The target is the sulfur carrier protein ThiS from Actinomycetota.

Target sequence: MRVVLNGDDTQFDDGATVRNVIDALALPAEGRGVAVAVDAEVVPRGQWESTILQEGARVEVLRAIQGG

Starting minibinder sequence: EPLSEEDERLLRRMREIAVNAIEEAEEKAKRSKDAAKKWLEKVIEILEEMAEEASPKVRAEIERVLKIFRKMLEKLQ

This is the structural model for those sequences.
């Protein structure tokens, strides 16, 4: 399954969730300082495990904590 | 695709603004949709100004973030 992650084509298993994307980026499990949007819609932290990505989904992952 | 130090600083600032603004918008919407709308409009204005300063690579990321905020504003209508 192809996902456009922060503007880059990235491959995930079929049925992958937003949680799977967060884990693949090695981001904090609690998601502190992290915001996620799928097709420009913010996905709240409580919905990361239940939000299933579809082929061609545009995922933006924003992190505020690290300086760069 | 190396970024200059100036580009890195702008992206870091944009990301901090964006993450904090998303959280603040959610909190404001619990209390007042009008307050959340006004906050989002201000954030959009700030991001648009940053995008004008940005190199093409940085501007592309800011524009993707702007779509998020415009969608949030639209959903509060």
């Amino acid at each position: 399954m192809r996902v456009v992650l922060n503007g880059d084509d990235t491959q995930f298993d079929d049925g992958a969730t937003v949680r799977n994307v967060i884990d693949a980026l090695a981001l904090p499990a609690e998601g502190r300082g992290v915001a996620v949007a799928v097709d420009a819609e913010v996905v709240p932290r409580g919905q990361w495990e239940s939000t299933i990505l579809q082929e061609g989904a545009r995922v933006e992952v924003l992190r505020a904590i690290q300086g760069g | 695709e190396p970024l200059s130090e100036e580009d890195e600083r702008l992206l870091r600032r944009m990301r901090e603004i964006a993450v904090n603004a998303i959280e603040e918008a959610e909190e404001k919407a619990k209390r007042s949709k009008d307050a959340a709308k006004k906050w989002l409009e201000k954030v959009i204005e700030i991001l648009e100004e940053m995008a004008e300063e940005a190199s093409p690579k940085v501007r592309a990321e800011i524009e993707r973030v702007l779509k998020i905020f415009r969608k949030m504003l639209e959903k509060l209508q």

Nothing here is measured in a laboratory: the structures are computed, and each effect is judged from the predicted interface.

## Mutant 1

With Glu16Val, Glu23Asp and Glu26Leu, the binder has higher predicted affinity than the starting design. All three lie in helix 1. Val16 rests against target Ala64 as the glutamate did, offering it a nonpolar partner, and position 26 still only grazes target Val42. Asp23 forms a salt bridge with target Arg45, where Glu23 had no steady contact. Either the valine or the salt bridge could help, but neither is isolated. This mutant becomes the baseline.

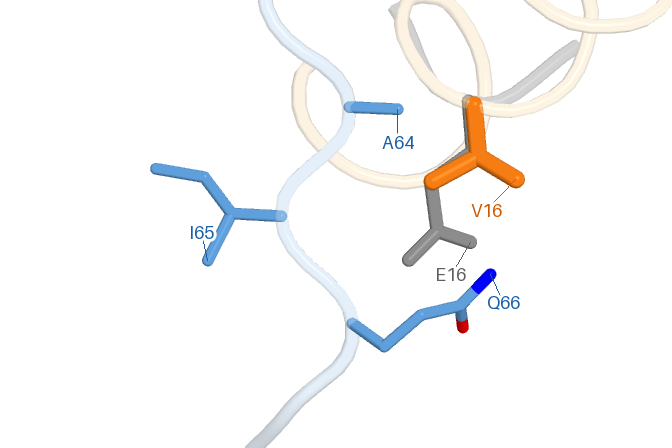
Binder mutation Glu16Val is shown with target Ala64, Ile65 and Gln66, with the old side chain gray, the new one orange and target residues blue. Dashes in these pictures mark polar contacts in a single prediction; the text follows the consensus of the predictions, so the two can differ.

## Mutant 2

Val19Phe, Ile22Ala and Lys75Leu lower predicted affinity sharply. In the baseline, binder Val19 in helix 1 nestles among target Gly33, Ala35, Leu62, Arg63 and Ala64. Binder Ile22 meets target Val42, and Lys75 in helix 3 pairs with target Glu41. The mutant cannot be placed reliably on the target. Phenylalanine may crowd its site, while alanine offers less nonpolar surface and leucine cannot form a salt bridge. The baseline stands.

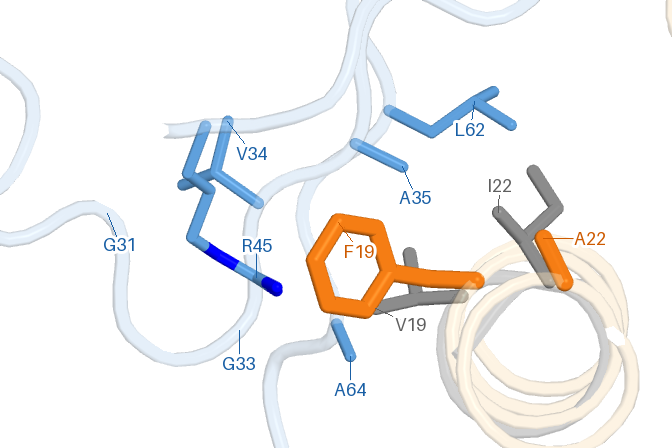
Val19Phe and Ile22Ala are overlaid on the baseline pose, near target Gly33, Ala35, Leu62 and Ala64.

## Mutant 3

For Ala18Glu, Lys71Ala and Met72Phe, predicted affinity is far lower. In helix 3 of the baseline, Lys71 lies against target Ala40 and Glu41, and Met72 against target Val42, while Ala18 in helix 1 skims target Leu62. No dependable bound structure emerges for the mutant. Removing the lysine beside an acidic residue is one plausible cost, and bringing a charge near the target's leucine is another. The mutations are dropped.

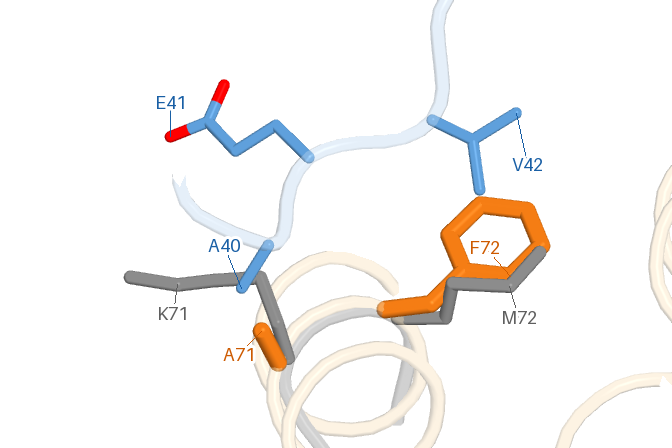
Lys71Ala and Met72Phe are superimposed on the baseline pose with target Ala40, Glu41 and Val42.

## Mutant 4

Glu45Lys, Glu61Val, Lys67Ala and Glu74Ala together give higher predicted affinity. Binder position 45 in helix 2 and positions 61 and 74 in helix 3 have no steady target contact before or after, and position 67 still just brushes target Ala40. The binder's unchanged Lys71 gains a hydrogen bond to the backbone of target Asp39. That bond may contribute, as may reduced negative charge on a binder facing several acidic residues. All four mutations enter the baseline.

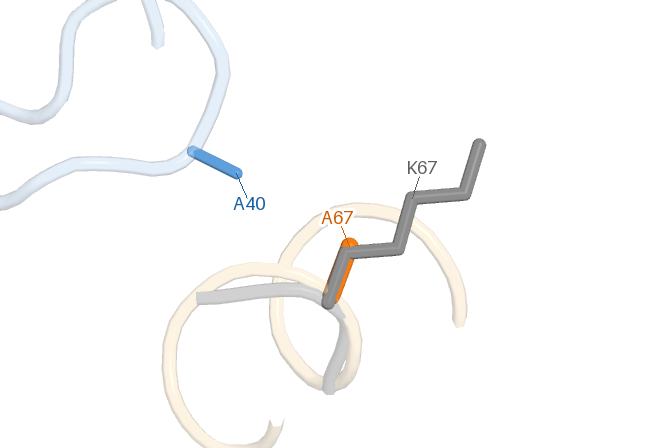
Lys67Ala is shown beside target Ala40.

## Mutant 5

Combining Ile22Val, Arg64Asn and Ala67Glu makes predicted affinity much lower. Binder Arg64 in helix 3 had lain along target Glu60, formed a salt bridge with it and hydrogen-bonded to the backbone of target Asn6. The short, neutral asparagine scarcely reaches Glu60, and binder Val65 also loses contact with target Leu62.

These losses appear to outweigh the gains: binder Val22 touches target Ala35 as well as Val42, binder Val19 reaches target Val34, and binder Glu67 meets target Ala40 and forms a salt bridge with target Arg58. The baseline is retained.

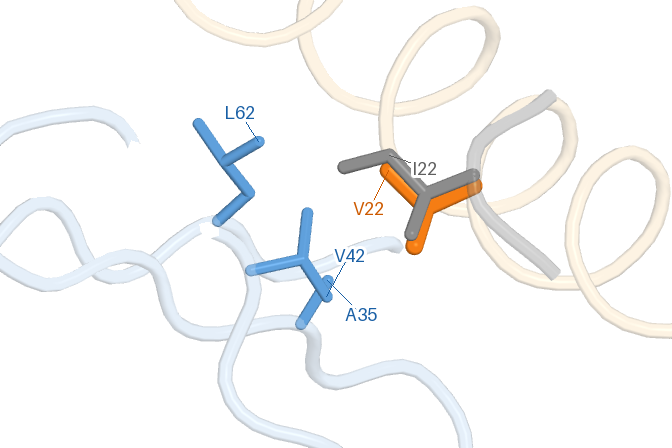
Ile22Val appears with target Ala35, Val42 and Leu62.

## Mutant 6

The helix 3 mutations Val65Tyr, Ala67Ile and Lys75Tyr leave predicted affinity far lower. Tyr65 keeps the contact with target Leu62, and Ile67 remains marginal to target Ala40. Tyr75 trades the salt bridge with target Glu41 for a hydrogen bond, and binder Arg64 loses its bond to the backbone of target Asn6. The ring at position 65 may disturb the adjacent arginine, although the lost charge pair could also matter. None is carried forward.

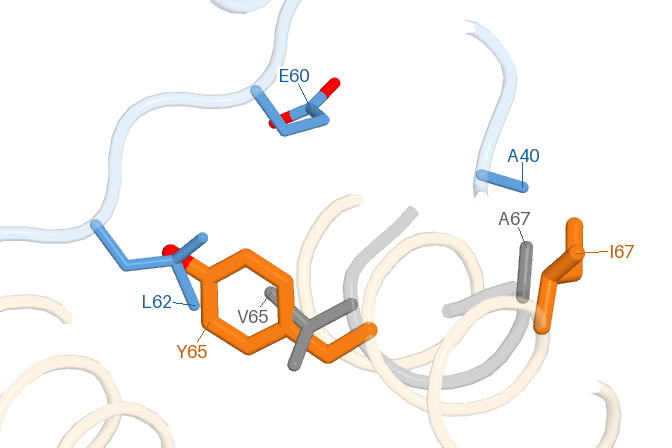
Val65Tyr and Ala67Ile are drawn with target Ala40, Glu60 and Leu62.

## Mutant 7

With Glu1Ser, Lys28Leu and Lys38Thr, predicted affinity is higher. These positions lie in the binder's N-terminal loop, helix 1 and helix 2, respectively, and none touches the target consistently in either design. The contacts therefore do not explain the gain. The three mutations join the baseline.

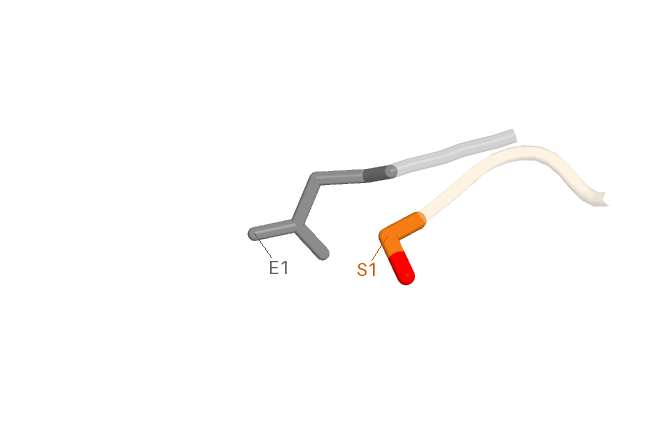
Glu1Ser is shown with no target residue close enough to draw.

## Mutant 8

Asp34Glu, Val61Ala and Gln77Asn leave predicted affinity essentially unchanged. Located in helix 2, helix 3 and the C-terminal loop, these binder residues make no lasting target contact before or after. Binder Arg64 picks up a contact with target Gly7 without evident benefit, and the baseline stays as it is.

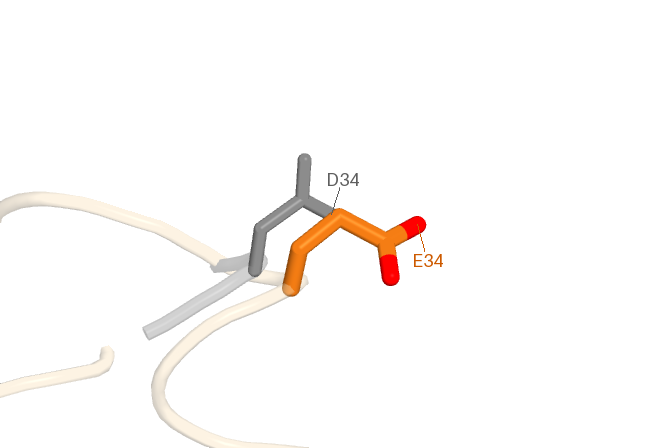
Asp34Glu is shown without target residues, none being near enough to draw.

## Mutant 9

Arg12Leu, Asp23Ile and Lys71Arg result in lower predicted affinity. Leu12 in helix 1 settles against target Gln66, whereas arginine only grazed target Ile65 and Gly67. Ile23 gives up the salt bridge with target Arg45. Arg71 stays against target Ala40 and Glu41 and forms a salt bridge with the latter, but loses the hydrogen bond to the backbone of target Asp39. The new contacts apparently fail to compensate for the lost polar ones, and the mutant is set aside.

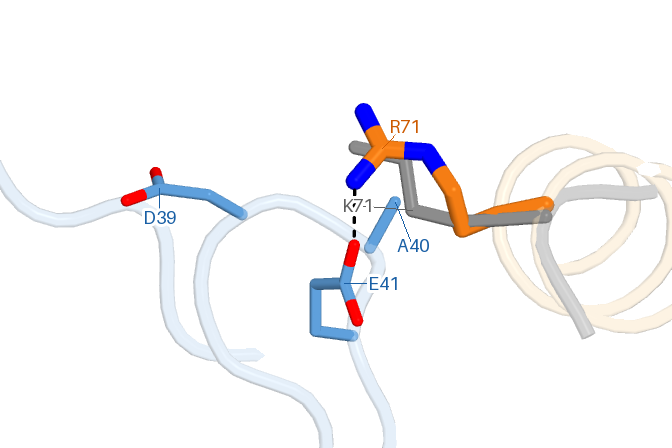
Lys71Arg appears beside target Asp39, Ala40 and Glu41.

## Mutant 10

After Arg12Leu, Val16Ser, Ala18Ser and Met72Trp, predicted affinity is about the same. Ser16 has a fainter contact with target Ala64 than valine had, and positions 12 and 18 remain peripheral, near target Ile65 and Leu62. Trp72 takes over methionine's contact with target Val42, and binder Lys71 gains a salt bridge with target Glu41. Position 72 thus seems to have room for an aromatic ring, though offsetting effects are possible. The baseline is kept.

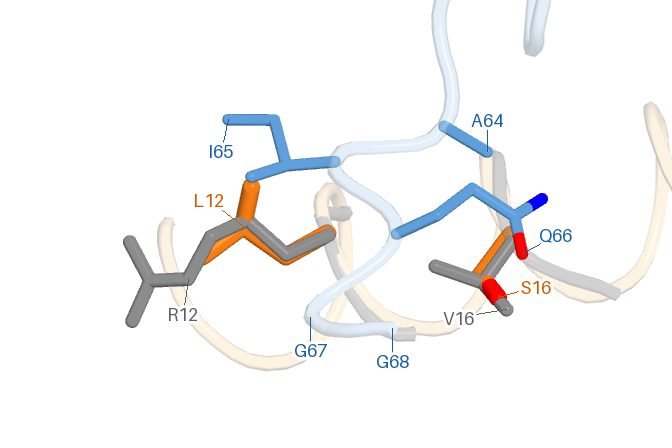
Arg12Leu and Val16Ser are shown along the target segment from Ala64 to Gly68.

## Mutant 11

The mutant carrying Val16Leu, Asp23Leu, Arg64Asp and Val65Glu has much lower predicted affinity. Its position on the target is uncertain, so any explanation rests on the baseline contacts. Asp64 would face the like charge of target Glu60, Glu65 would put a carboxylate against target Leu62, and Leu23 could not pair with target Arg45. Leu16, beside target Ala64, is chemically the mildest change. All four are discarded.

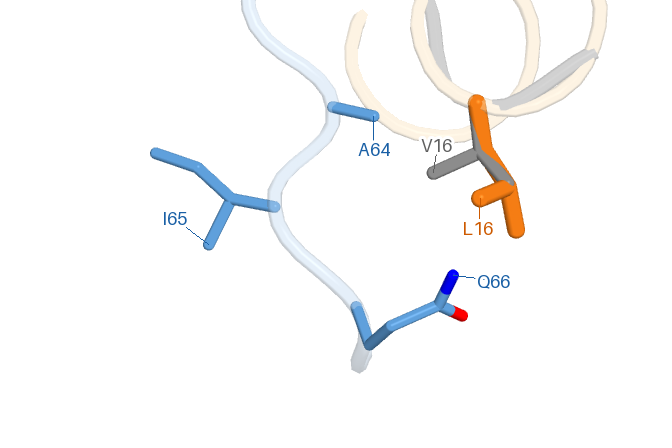
Val16Leu is overlaid on the baseline pose with target Ala64, Ile65 and Gln66.

## Mutant 12

Arg9Asn, Arg64Lys and Val65Tyr lower predicted affinity by a wide margin. Position 9 in helix 1 has no steady target contact either way. Lys64 preserves the contact and salt bridge with target Glu60 but not the hydrogen bond to target Asn6. Tyr65 still meets target Leu62, while binder Ile68 loses target Glu60 and binder Val19 gains target Ala35.

Positive charge alone may not substitute for arginine's branched hydrogen-bonding group. However, mutant 6 also carries Tyr65 and loses the same bond with arginine present, so the tyrosine could be responsible. The baseline stands.

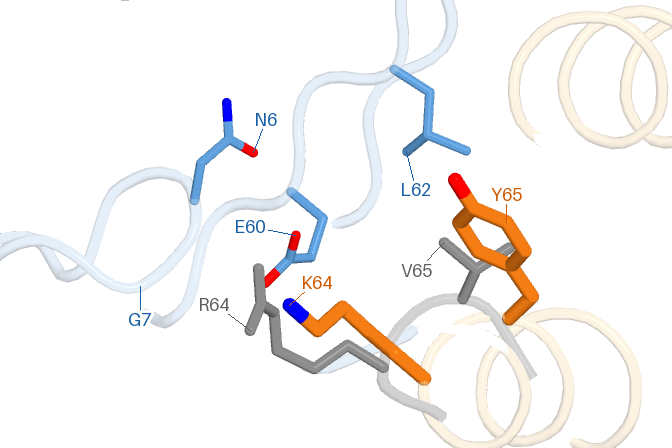
Arg64Lys and Val65Tyr are drawn with target Asn6, Gly7, Glu60 and Leu62.

## Mutant 13

With Ile22Val, Asp23Ser and Lys71Gln, predicted affinity is far lower. Val22 retains isoleucine's contacts with target Ala35 and Val42, although it offers less nonpolar bulk. Ser23 no longer engages target Arg45, and Gln71 keeps target Ala40 but loses Glu41 and the backbone bond to Asp39. Neutralizing two residues that face opposite charges is a plausible cause, though the smaller valine may share the cost. The mutations are not adopted.

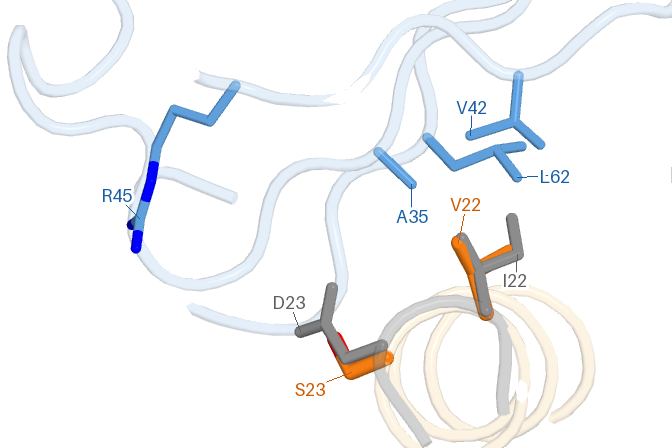
Ile22Val and Asp23Ser appear with target Ala35, Val42, Arg45 and Leu62.

## Mutant 14

Arg12Gly, Arg15Lys and Ala67Glu make no appreciable difference to predicted affinity. Gly12 gives up only glancing contacts with target Ile65 and Gly67, and Lys15 in helix 1 skims target Leu62, Arg63 and Ala64 as arginine did. Glu67 sits more closely against target Ala40 and forms a salt bridge with target Arg58, so an added charge pair need not bring a net gain. This also suggests that Ala67Glu is not the main liability in mutant 5. The baseline remains in place.

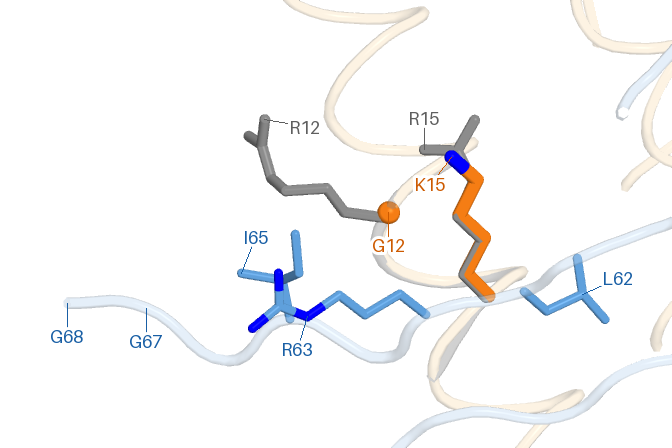
Arg15Lys and Arg12Gly are shown near target Leu62, Arg63, Ile65 and Gly67.

## Mutant 15

Introducing Arg12Asp, Ala18Leu, Val19Ser and Ile68Tyr gives much lower predicted affinity. Binder positions 12 and 18 are peripheral in the baseline, but Val19 fits against target Gly33, Leu62, Arg63 and Ala64, and Ile68 in helix 3 against target Ala37, Ala40 and Glu60. The mutant yields no reliable complex. Serine may be too small and polar for the first site, and tyrosine too large for the second. The baseline is retained.

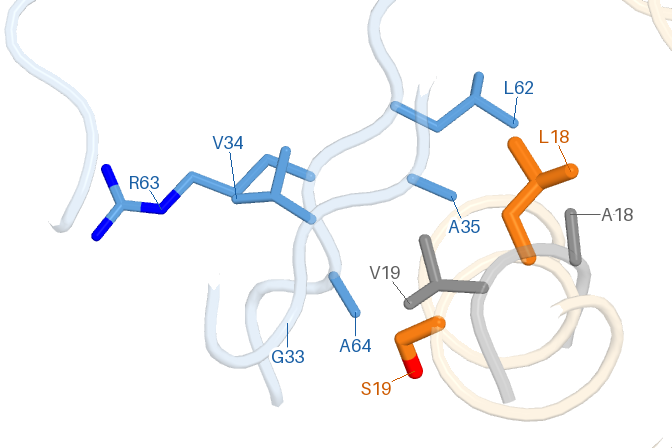
Val19Ser and Ala18Leu are superimposed on the baseline pose, near target Gly33, Leu62, Arg63 and Ala64.

## Mutant 16

With Arg9Glu, Asp23Glu and Lys57Gln, predicted affinity holds roughly level. Binder positions 9 and 57, in helices 1 and 3, remain without steady target contacts. Glu23 only brushes target Arg45 instead of forming a salt bridge, and binder Ile22 loses target Ala35. This weakens the case that the salt bridge alone explains mutant 1, since a nearby negative charge may suffice. The baseline does not change.

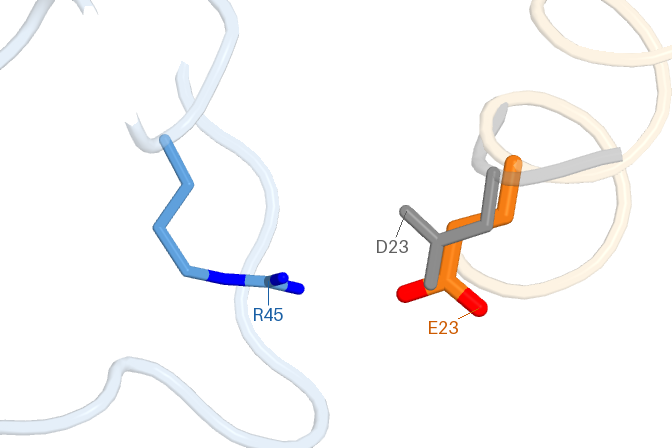
Asp23Glu is shown with target Arg45.

## Mutant 17

Arg15Asp, Asp23Glu and Ala67Trp produce lower predicted affinity. Position 15 still skims target Leu62, Arg63 and Ala64, and tryptophan makes as little contact with target Ala40 as alanine did. Glu23 loses the salt bridge to target Arg45 and grazes target Gly33, while binder Lys71 gains a salt bridge with target Glu41. Because mutant 16 tolerates Asp23Glu, the charge reversal or the bulky ring seems the likelier cause, but the contacts do not settle it. These mutations are dropped.

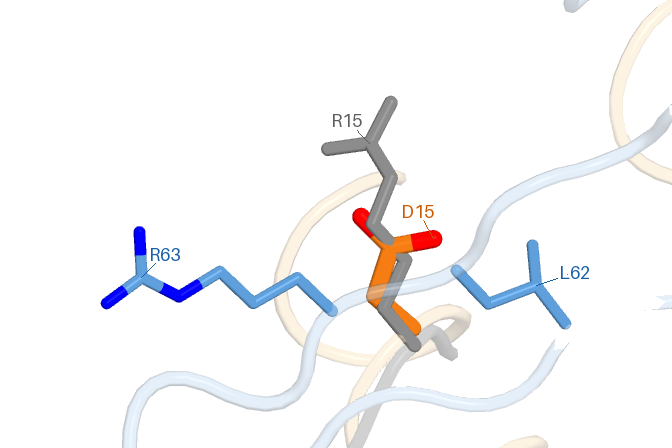
Arg15Asp appears beside target Leu62 and Arg63.

## Final design and target preferences

The best design is mutant 7, with far higher predicted affinity than the starting binder and a confidently modelled interface. It carries Glu16Val, Glu23Asp and Glu26Leu from mutant 1; Glu45Lys, Glu61Val, Lys67Ala and Glu74Ala from mutant 4; and its own Glu1Ser, Lys28Leu and Lys38Thr.

Final sequence: SPLSEEDERLLRRMRVIAVNAIDEALELAKRSKDAAKTWLEKVIKILEEMAEEASPKVRAVIERVLAIFRKMLAKLQ

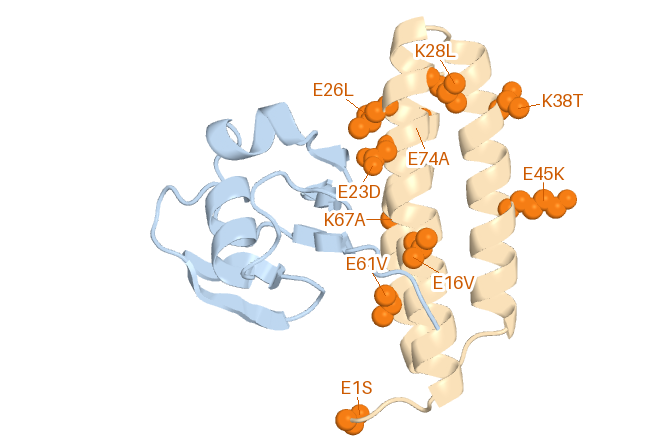
The final complex shows the target in pale blue and the binder in pale orange, with side chains that differ from the start as orange spheres.

Since no mutation is tested alone, preferences at single positions are inferences. The predictions favor branched nonpolar side chains on binder helices 1 and 3. Val19 fits against target Gly33, Leu62, Arg63 and Ala64, Ile22 against target Ala35 and Val42, Val65 against target Leu62, and Ile68 against target Ala37, Ala40 and Glu60. Binder Val16, on target Ala64, and Met72, on target Val42, seem more permissive, accepting serine and tryptophan, respectively, in combination.

Around this patch, the predictions favor complementary charges and hydrogen bonds to the target backbone. Binder Arg64 pairs with target Glu60 while bonding to target Asn6, and binder Lys71 lies along target Ala40 and Glu41 while bonding to target Asp39. An acidic residue suits binder position 23, near target Arg45.

The changes to avoid are those that accompany lower predicted affinity: an aromatic or polar residue at binder position 19, a smaller one at 22, an uncharged one at 23, tyrosine at 65 or 68, an acid at 65, and replacement of Arg64 or Lys71, even by another basic residue.